A nanobody against a Sphingomonas PqqD family protein

A tryptophan, with its broad ring and hydrogen-bonding nitrogen, is the landmark of this site on a PqqD family protein from Sphingomonas sp. It sits on a helix, near a strand that carries neighbouring tyrosines. The binder is a 122-residue nanobody. No measurements enter this account: structures and outcomes alike are computed.

Target sequence: MQNFETDHGLLIGSITPNPDMLSTELDGDVVLMSAEQGRYYALDAVASSVWRRLDAGLTGEALIADLVADFQGNSEQIRADVLALLRNWLKEGLVRVDA

Starting nanobody: QVQLVETGGGLVQAGGSLRLSCAASGNIFRNSDMGWYRQAPGKQRELVAAISIGGSTKYADSVQGRFTISRDNAKNAVYLQMNSLTPEDTAVYFCNAALPINRGFRTYEIYWGQGTQVTVSS

Numbering runs sequentially along each chain, without an antibody scheme. The starting nanobody binds in the model mainly through its third hypervariable loop, CDR3. Its Arg106, Tyr108 and Ile110 form backbone hydrogen bonds with the target's Asp44, Ala42 and Tyr40 respectively, much as adjacent strands pair in a sheet. Its Thr107 hydrogen-bonds to the target's tryptophan, Trp89. Every mutation is in the binder, in CDR3 unless stated. Each mutant is made from and compared with the working design, the best so far.

The first mutant carries R106D, T107I and E109L, and the predicted effect on binding is about neutral. Binder Asp106 keeps the backbone bond to target Asp44 but loses the salt bridge, and hydrogen-bonds to Trp89. Ile107 gives up threonine's bond to that tryptophan for wider packing, reaching the target's Leu43, Asn88 and Leu94. Leu109 rests against target Arg39 and Tyr41. Added nonpolar contact may offset the lost charge pairs, and the starting design stays.

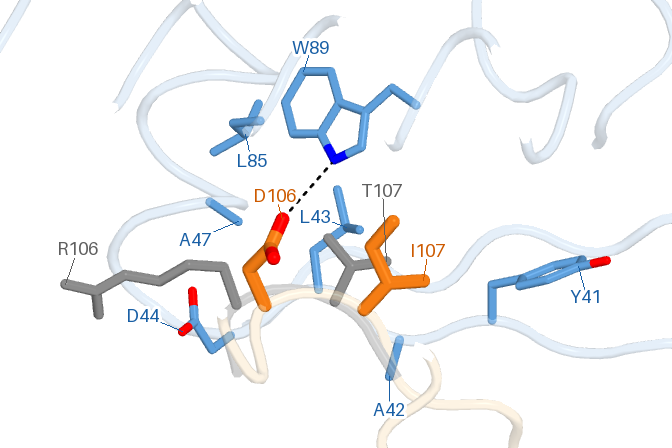
T107I and R106D near target Leu43, Asp44 and Trp89, with old side chains gray, new ones orange and target residues blue. These views use one predicted model apiece and draw its polar contacts as dashes; some don't hold up in repeat predictions, and the text doesn't count them.

With I101L, R106F, Y108W and E109F, the model indicates a weaker interface. It finds no reliable placement for the binder, so the new contacts are unknown. Aromatic rings replace the binder's Arg106 and Glu109, which formed salt bridges with target Asp44 and Arg39, and the extra bulk may be hard to accommodate.

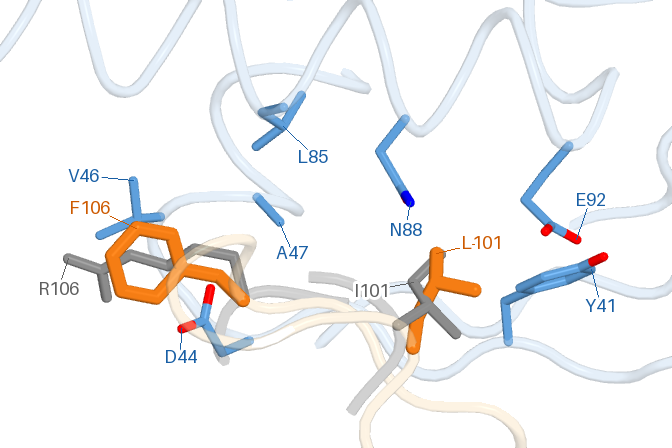
R106F and I101L near target Tyr41, Asp44 and Glu92.

Under I101N, R106S, T107V and I110W, predicted binding goes down, and the docking is uncertain. Valine resembles threonine in shape but cannot hydrogen-bond to target Trp89. Asparagine puts a polar group where binder Ile101 lay against target Tyr41, and tryptophan needs more room than Ile110 occupied along the target's strand. Any of these could contribute.

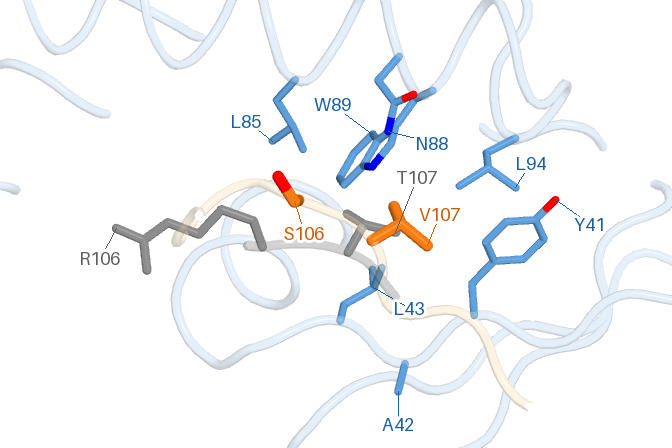
T107V and R106S near target Tyr41, Leu43 and Trp89.

If the binder takes F105L, R106Q and Y108W, the complex is expected to form less readily. No dependable structure emerges. Binder Phe105 only grazed target Asp44, and Tyr108 bonded through its backbone, so the clearest chemical loss is the charge of Arg106. The first mutant lost that charge without penalty, however, and the old contacts leave this result unexplained.

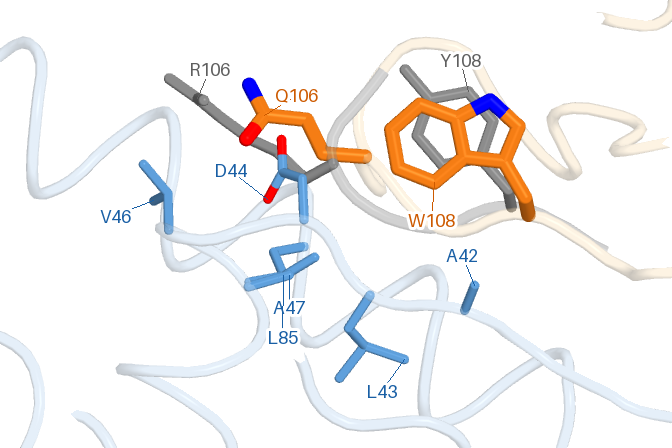
R106Q and Y108W near target Ala42, Asp44 and Val46.

With N102D, R106L, T107E and I110L in place, the binder plausibly binds worse, and the model settles on no arrangement. Acids now occupy positions that faced the target's Asn88 and Trp89, in a site already bearing Asp44 and Glu92. Repulsion, or the cost of stripping water from a carboxylate, could be responsible. The starting sequence remains the working design.

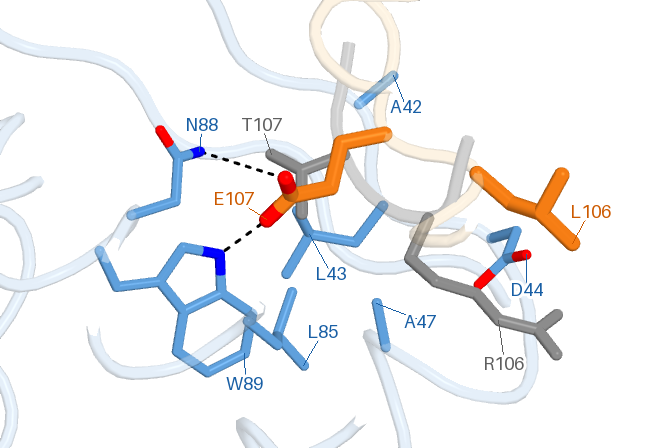
R106L and T107E near target Asp44, Asn88 and Trp89.

Taken together, F105M, R106E and E109L appear to favor predicted binding greatly. Where phenylalanine skimmed the surface, binder Met105 lies among the target's helical residues Val46, Ala47, Asp81, Val82 and Leu85. A flexible, unbranched side chain suits such a largely nonpolar recess. Glu106 loses the salt bridge but keeps its backbone bonded to target Asp44.

Binder Leu109 packs on target Arg39 and Tyr41, giving up a salt bridge with the former while removing a negative charge near Glu92. Binder Asn102 also shifts its packing from target Asn88 to Leu85. The methionine's burial is the most visible change, although no mutant tests it alone. This becomes the working design.

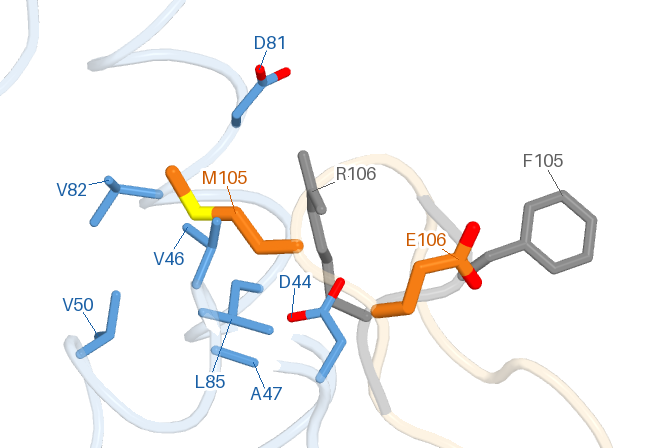
R106E and F105M near target Asp44, Val46, Ala47, Val82 and Leu85.

For P100L, N102H and G104P, the predicted effect is favorable. Binder Asn102 touched target Leu85 and hydrogen-bonded to Asn88; the histidine ring instead lies across Ala84, Leu85 and Asn88. Pro104 meets target Asp81, which glycine did not, and may also stiffen the loop beside Met105. Position 100 has no lasting target contact with either residue. All three mutations are carried forward.

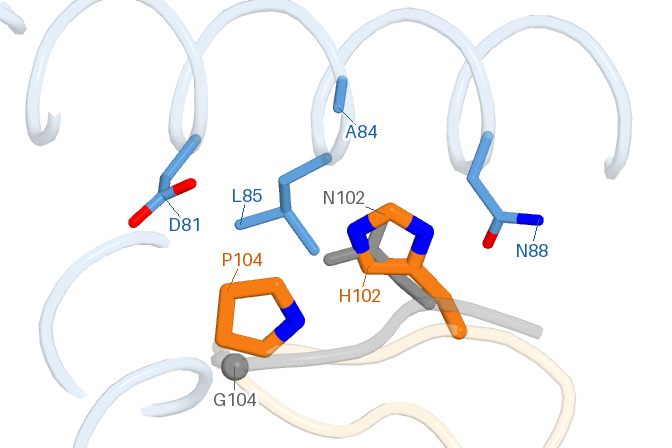
N102H and G104P near target Asp81, Ala84, Leu85 and Asn88.

Given T107Q, Y108F, L109I and I110L, the model points to a much weaker interface. Yet the backbone bonds to the target's strand survive, and binder Ile109 touches the same residues as leucine did. Gln107 keeps the bond to target Trp89 and adds one to Asn88, while Leu110 exchanges contact with Tyr41 for Val31. These modest shifts do not explain so large a loss, and the mutant is set aside.

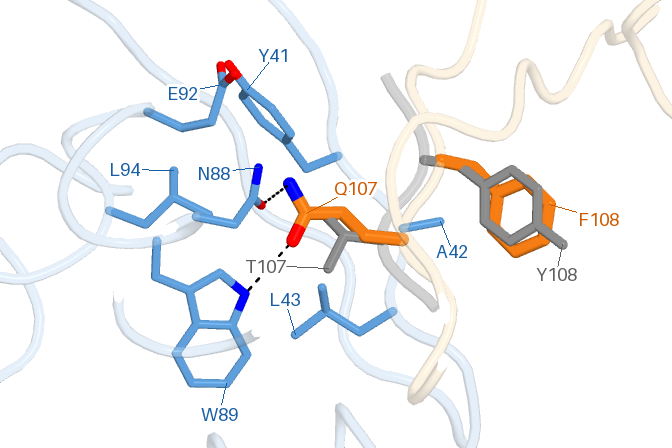
T107Q and Y108F near target Ala42, Asn88 and Trp89.

On introducing I101D, P104I and L109N, predicted binding falls steeply, with no trustworthy pose. Binder Ile101 and Leu109 both packed on target Tyr41, and both become shorter and polar. The aspartate would also lie near target Glu92, so lost cover for the tyrosine and charge repulsion are reasonable suspects.

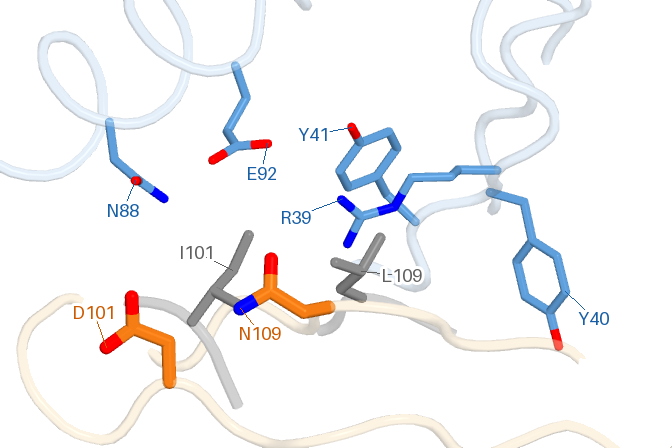
L109N and I101D near target Arg39, Tyr41 and Glu92.

Should the binder acquire I101V, P104V, T107D and I110R, its complex is expected to form far less readily. The model cannot place it with assurance. Charges replace binder Thr107, which sat against target Leu43, and Ile110, which covered Tyr40, Tyr41 and Ala42. These largely nonpolar surroundings probably offer little compensation for burying them.

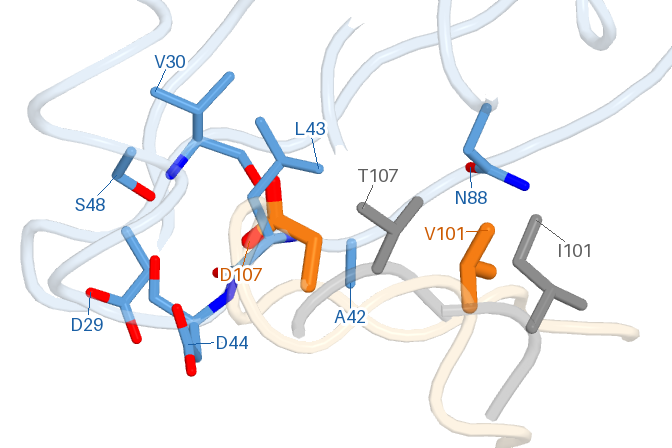
T107D and I101V, with the mutant laid onto the earlier design's pose, near target Ala42, Leu43, Asp44 and Asn88.

With G54D in CDR2, plus H102Y, P104G and L109A, the binder plausibly binds much worse, and its modelled position is unresolved. Glycine removes the proline ring that met target Asp81 and frees the backbone, while alanine is probably too short to span Arg39 and Tyr41. Tyrosine demands more space than histidine against the target's helix. Binder position 54 had no persistent contact to lose.

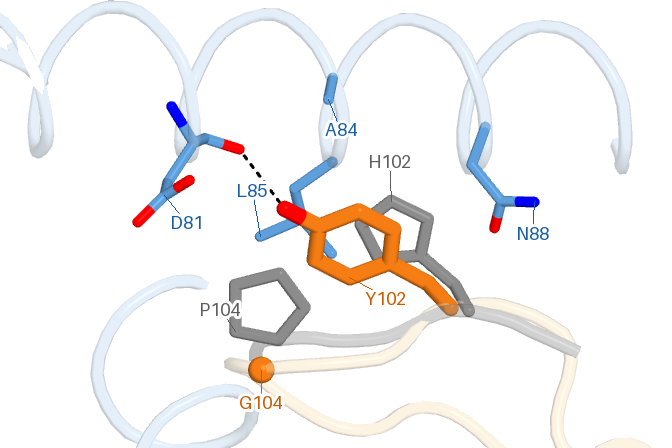
H102Y and P104G near target Asp81, Ala84, Leu85 and Asn88.

As a set, H102Y, E106R and L109P appear strongly to disfavor predicted binding. No convincing complex results. Arginine removes a like charge beside target Asp44, which should be harmless in principle. Proline, however, falls between binder Tyr108 and Ile110, whose backbones pair with the target's strand, and could distort that stretch. The tyrosine at 102 may also contribute.

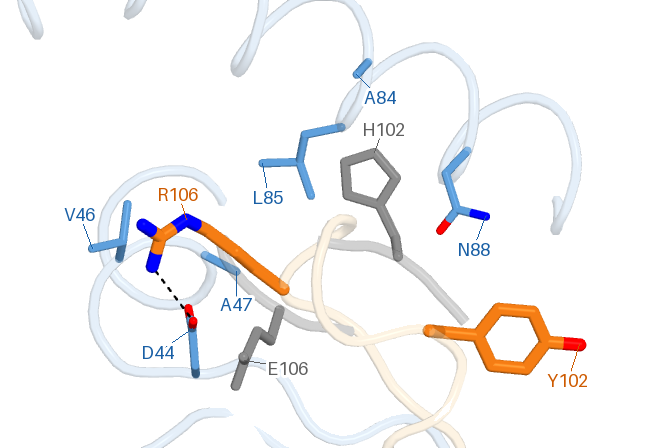
E106R and H102Y near target Asp44, Ala84, Leu85 and Asn88.

For T107S, Y108I, L109M and I110P, the predicted effect is highly unfavorable, and the binding geometry is undetermined. Serine retains a hydroxyl but lacks threonine's methyl group, which may have supplied the packing on target Leu43. Proline has no backbone amide hydrogen, so at binder position 110 it could disrupt the pairing with target Tyr40. The working design is unchanged.

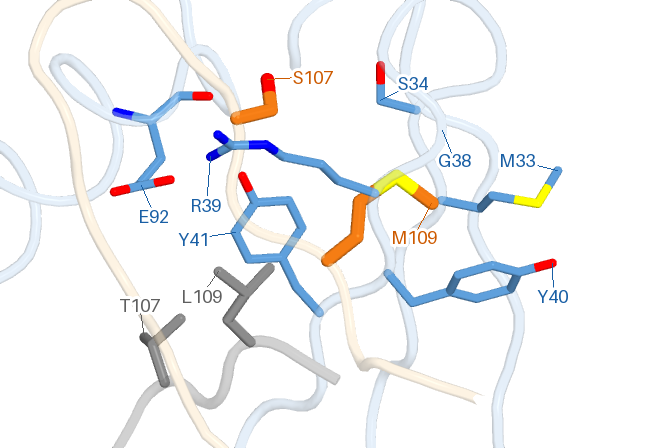
T107S and L109M, with the mutant laid onto the earlier design's pose, near target Arg39, Tyr40 and Tyr41.

With R30S in CDR1, G54E in CDR2, and L99E and E106R, the model indicates a stronger interface. Only position 106 touches the target consistently. Arginine there keeps the backbone bonds and packing with target Asp44 and ends glutamate's like-charge encounter, although no salt bridge returns. That relief may help, but the other mutations could act through loop shape or overall charge. All four enter the working design.

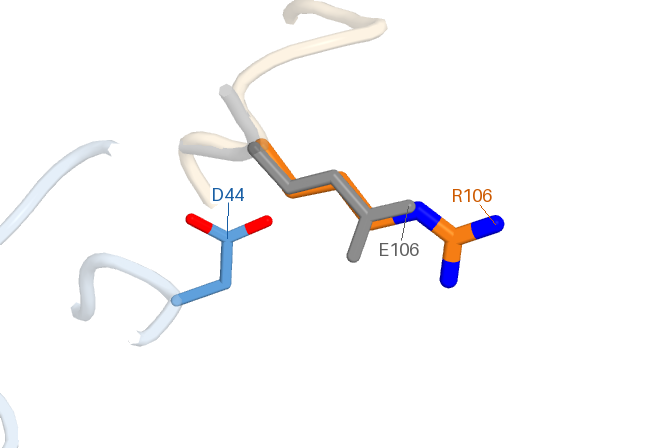
E106R beside target Asp44.

After P104K, R106E, T107M and L109M, predicted binding drops sharply, leaving no credible pose. Lysine might complement target Asp81, but it sacrifices proline's rigidity, and methionine at 107 lacks the hydroxyl that bonded to Trp89. Glutamate brings negative charge back beside target Asp44, though earlier working designs tolerated it, so it is unlikely to be the whole cause.

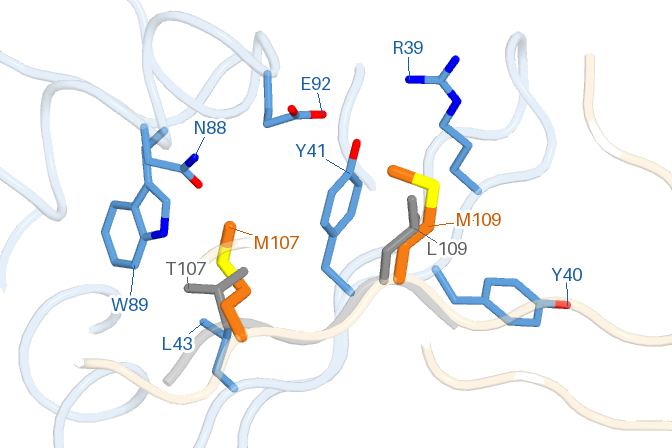
T107M and L109M near target Arg39, Tyr41, Leu43 and Trp89.

If the binder receives R106F, Y108M and L109W, the complex is expected to form much less readily. Again the model offers no firm placement. Phenylalanine puts a nonpolar ring beside target Asp44, methionine replaces the ring that rested on Ala42, and tryptophan may crowd Arg39 and Tyr41. Added hydrophobicity seems of little use without a matching shape.

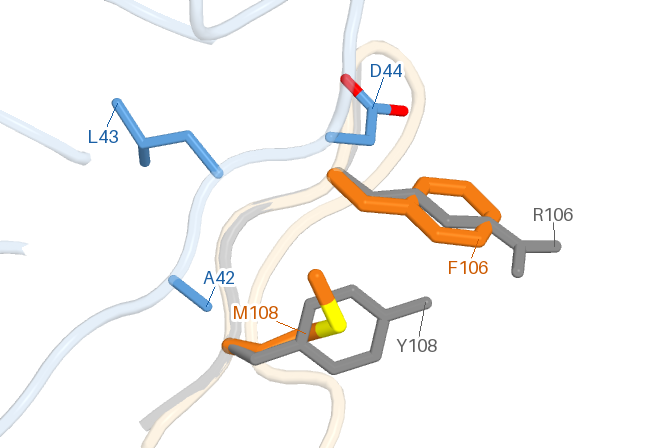
R106F and Y108M near target Ala42, Leu43 and Asp44.

With P104I, M105F, R106N and L109K in place, the binder plausibly binds far worse, although the model shows ample contact. Binder Ile104 still meets target Asp81, Phe105 occupies the methionine's recess and reaches Val50, and Asn106 adds a hydrogen bond to Asp44. Lys109 forms a salt bridge with target Glu92 but lies close to positively charged Arg39. That repulsion and a looser loop could contribute, but the contacts alone do not account for the size of the loss.

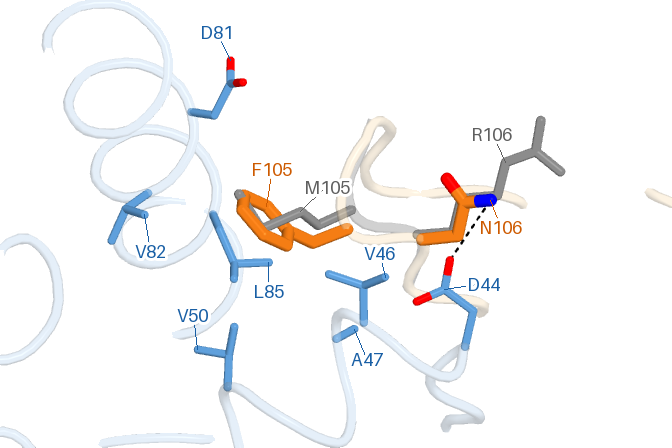
M105F and R106N near target Asp44, Val46, Val50 and Leu85.

The best design overall is the working design formed by R30S, G54E, L99E and E106R. It differs from the start by R30S, G54E, L99E, P100L, N102H, G104P, F105M and E109L, with position 106 back at arginine. Its predicted binding is far better than the start's, and its modelled interface is moderately confident.

Final nanobody: QVQLVETGGGLVQAGGSLRLSCAASGNIFSNSDMGWYRQAPGKQRELVAAISIEGSTKYADSVQGRFTISRDNAKNAVYLQMNSLTPEDTAVYFCNAAELIHRPMRTYLIYWGQGTQVTVSS

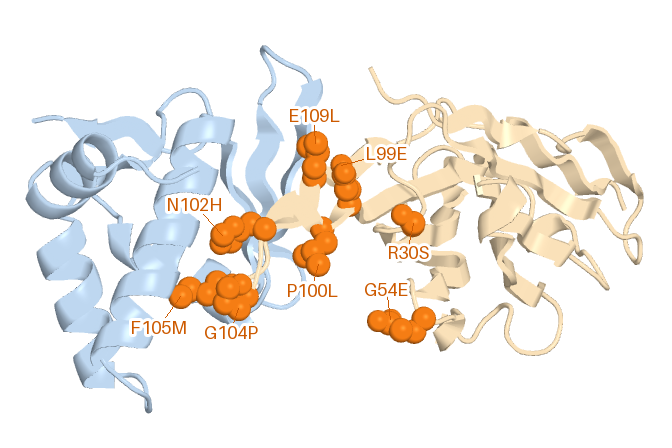
The whole final complex, with the target pale blue, the binder pale orange and side chains that differ from the start as orange spheres.

Against this target, the predictions favor a CDR3 that pairs with the strand and covers the adjoining helices. Binder positions 106, 108 and 110 supply backbone bonds to target Asp44, Ala42 and Tyr40, preferably as arginine, tyrosine and isoleucine. Position 107 suits a small hydroxyl-bearing threonine beside target Leu43 and Trp89. Medium aliphatic side chains, Ile101 and Leu109, suit target Tyr41, and framework Trp112 adds packing on Tyr40. On the helical side, the favored combination is a flexible Met105 in the recess around target Val46 and Leu85, a rigid Pro104 against Asp81, and a compact His102 ring across Ala84 to Asn88.

The predictions argue against proline at binder positions 109 and 110, acids at 101 and 107, and large aromatics at 106 and 109. Because the mutations came in groups, these preferences are inferences about combinations. Extra hydrogen bonds and salt bridges do not by themselves ensure better predicted binding; the favored designs keep the backbone pairing and add well-fitted nonpolar contact.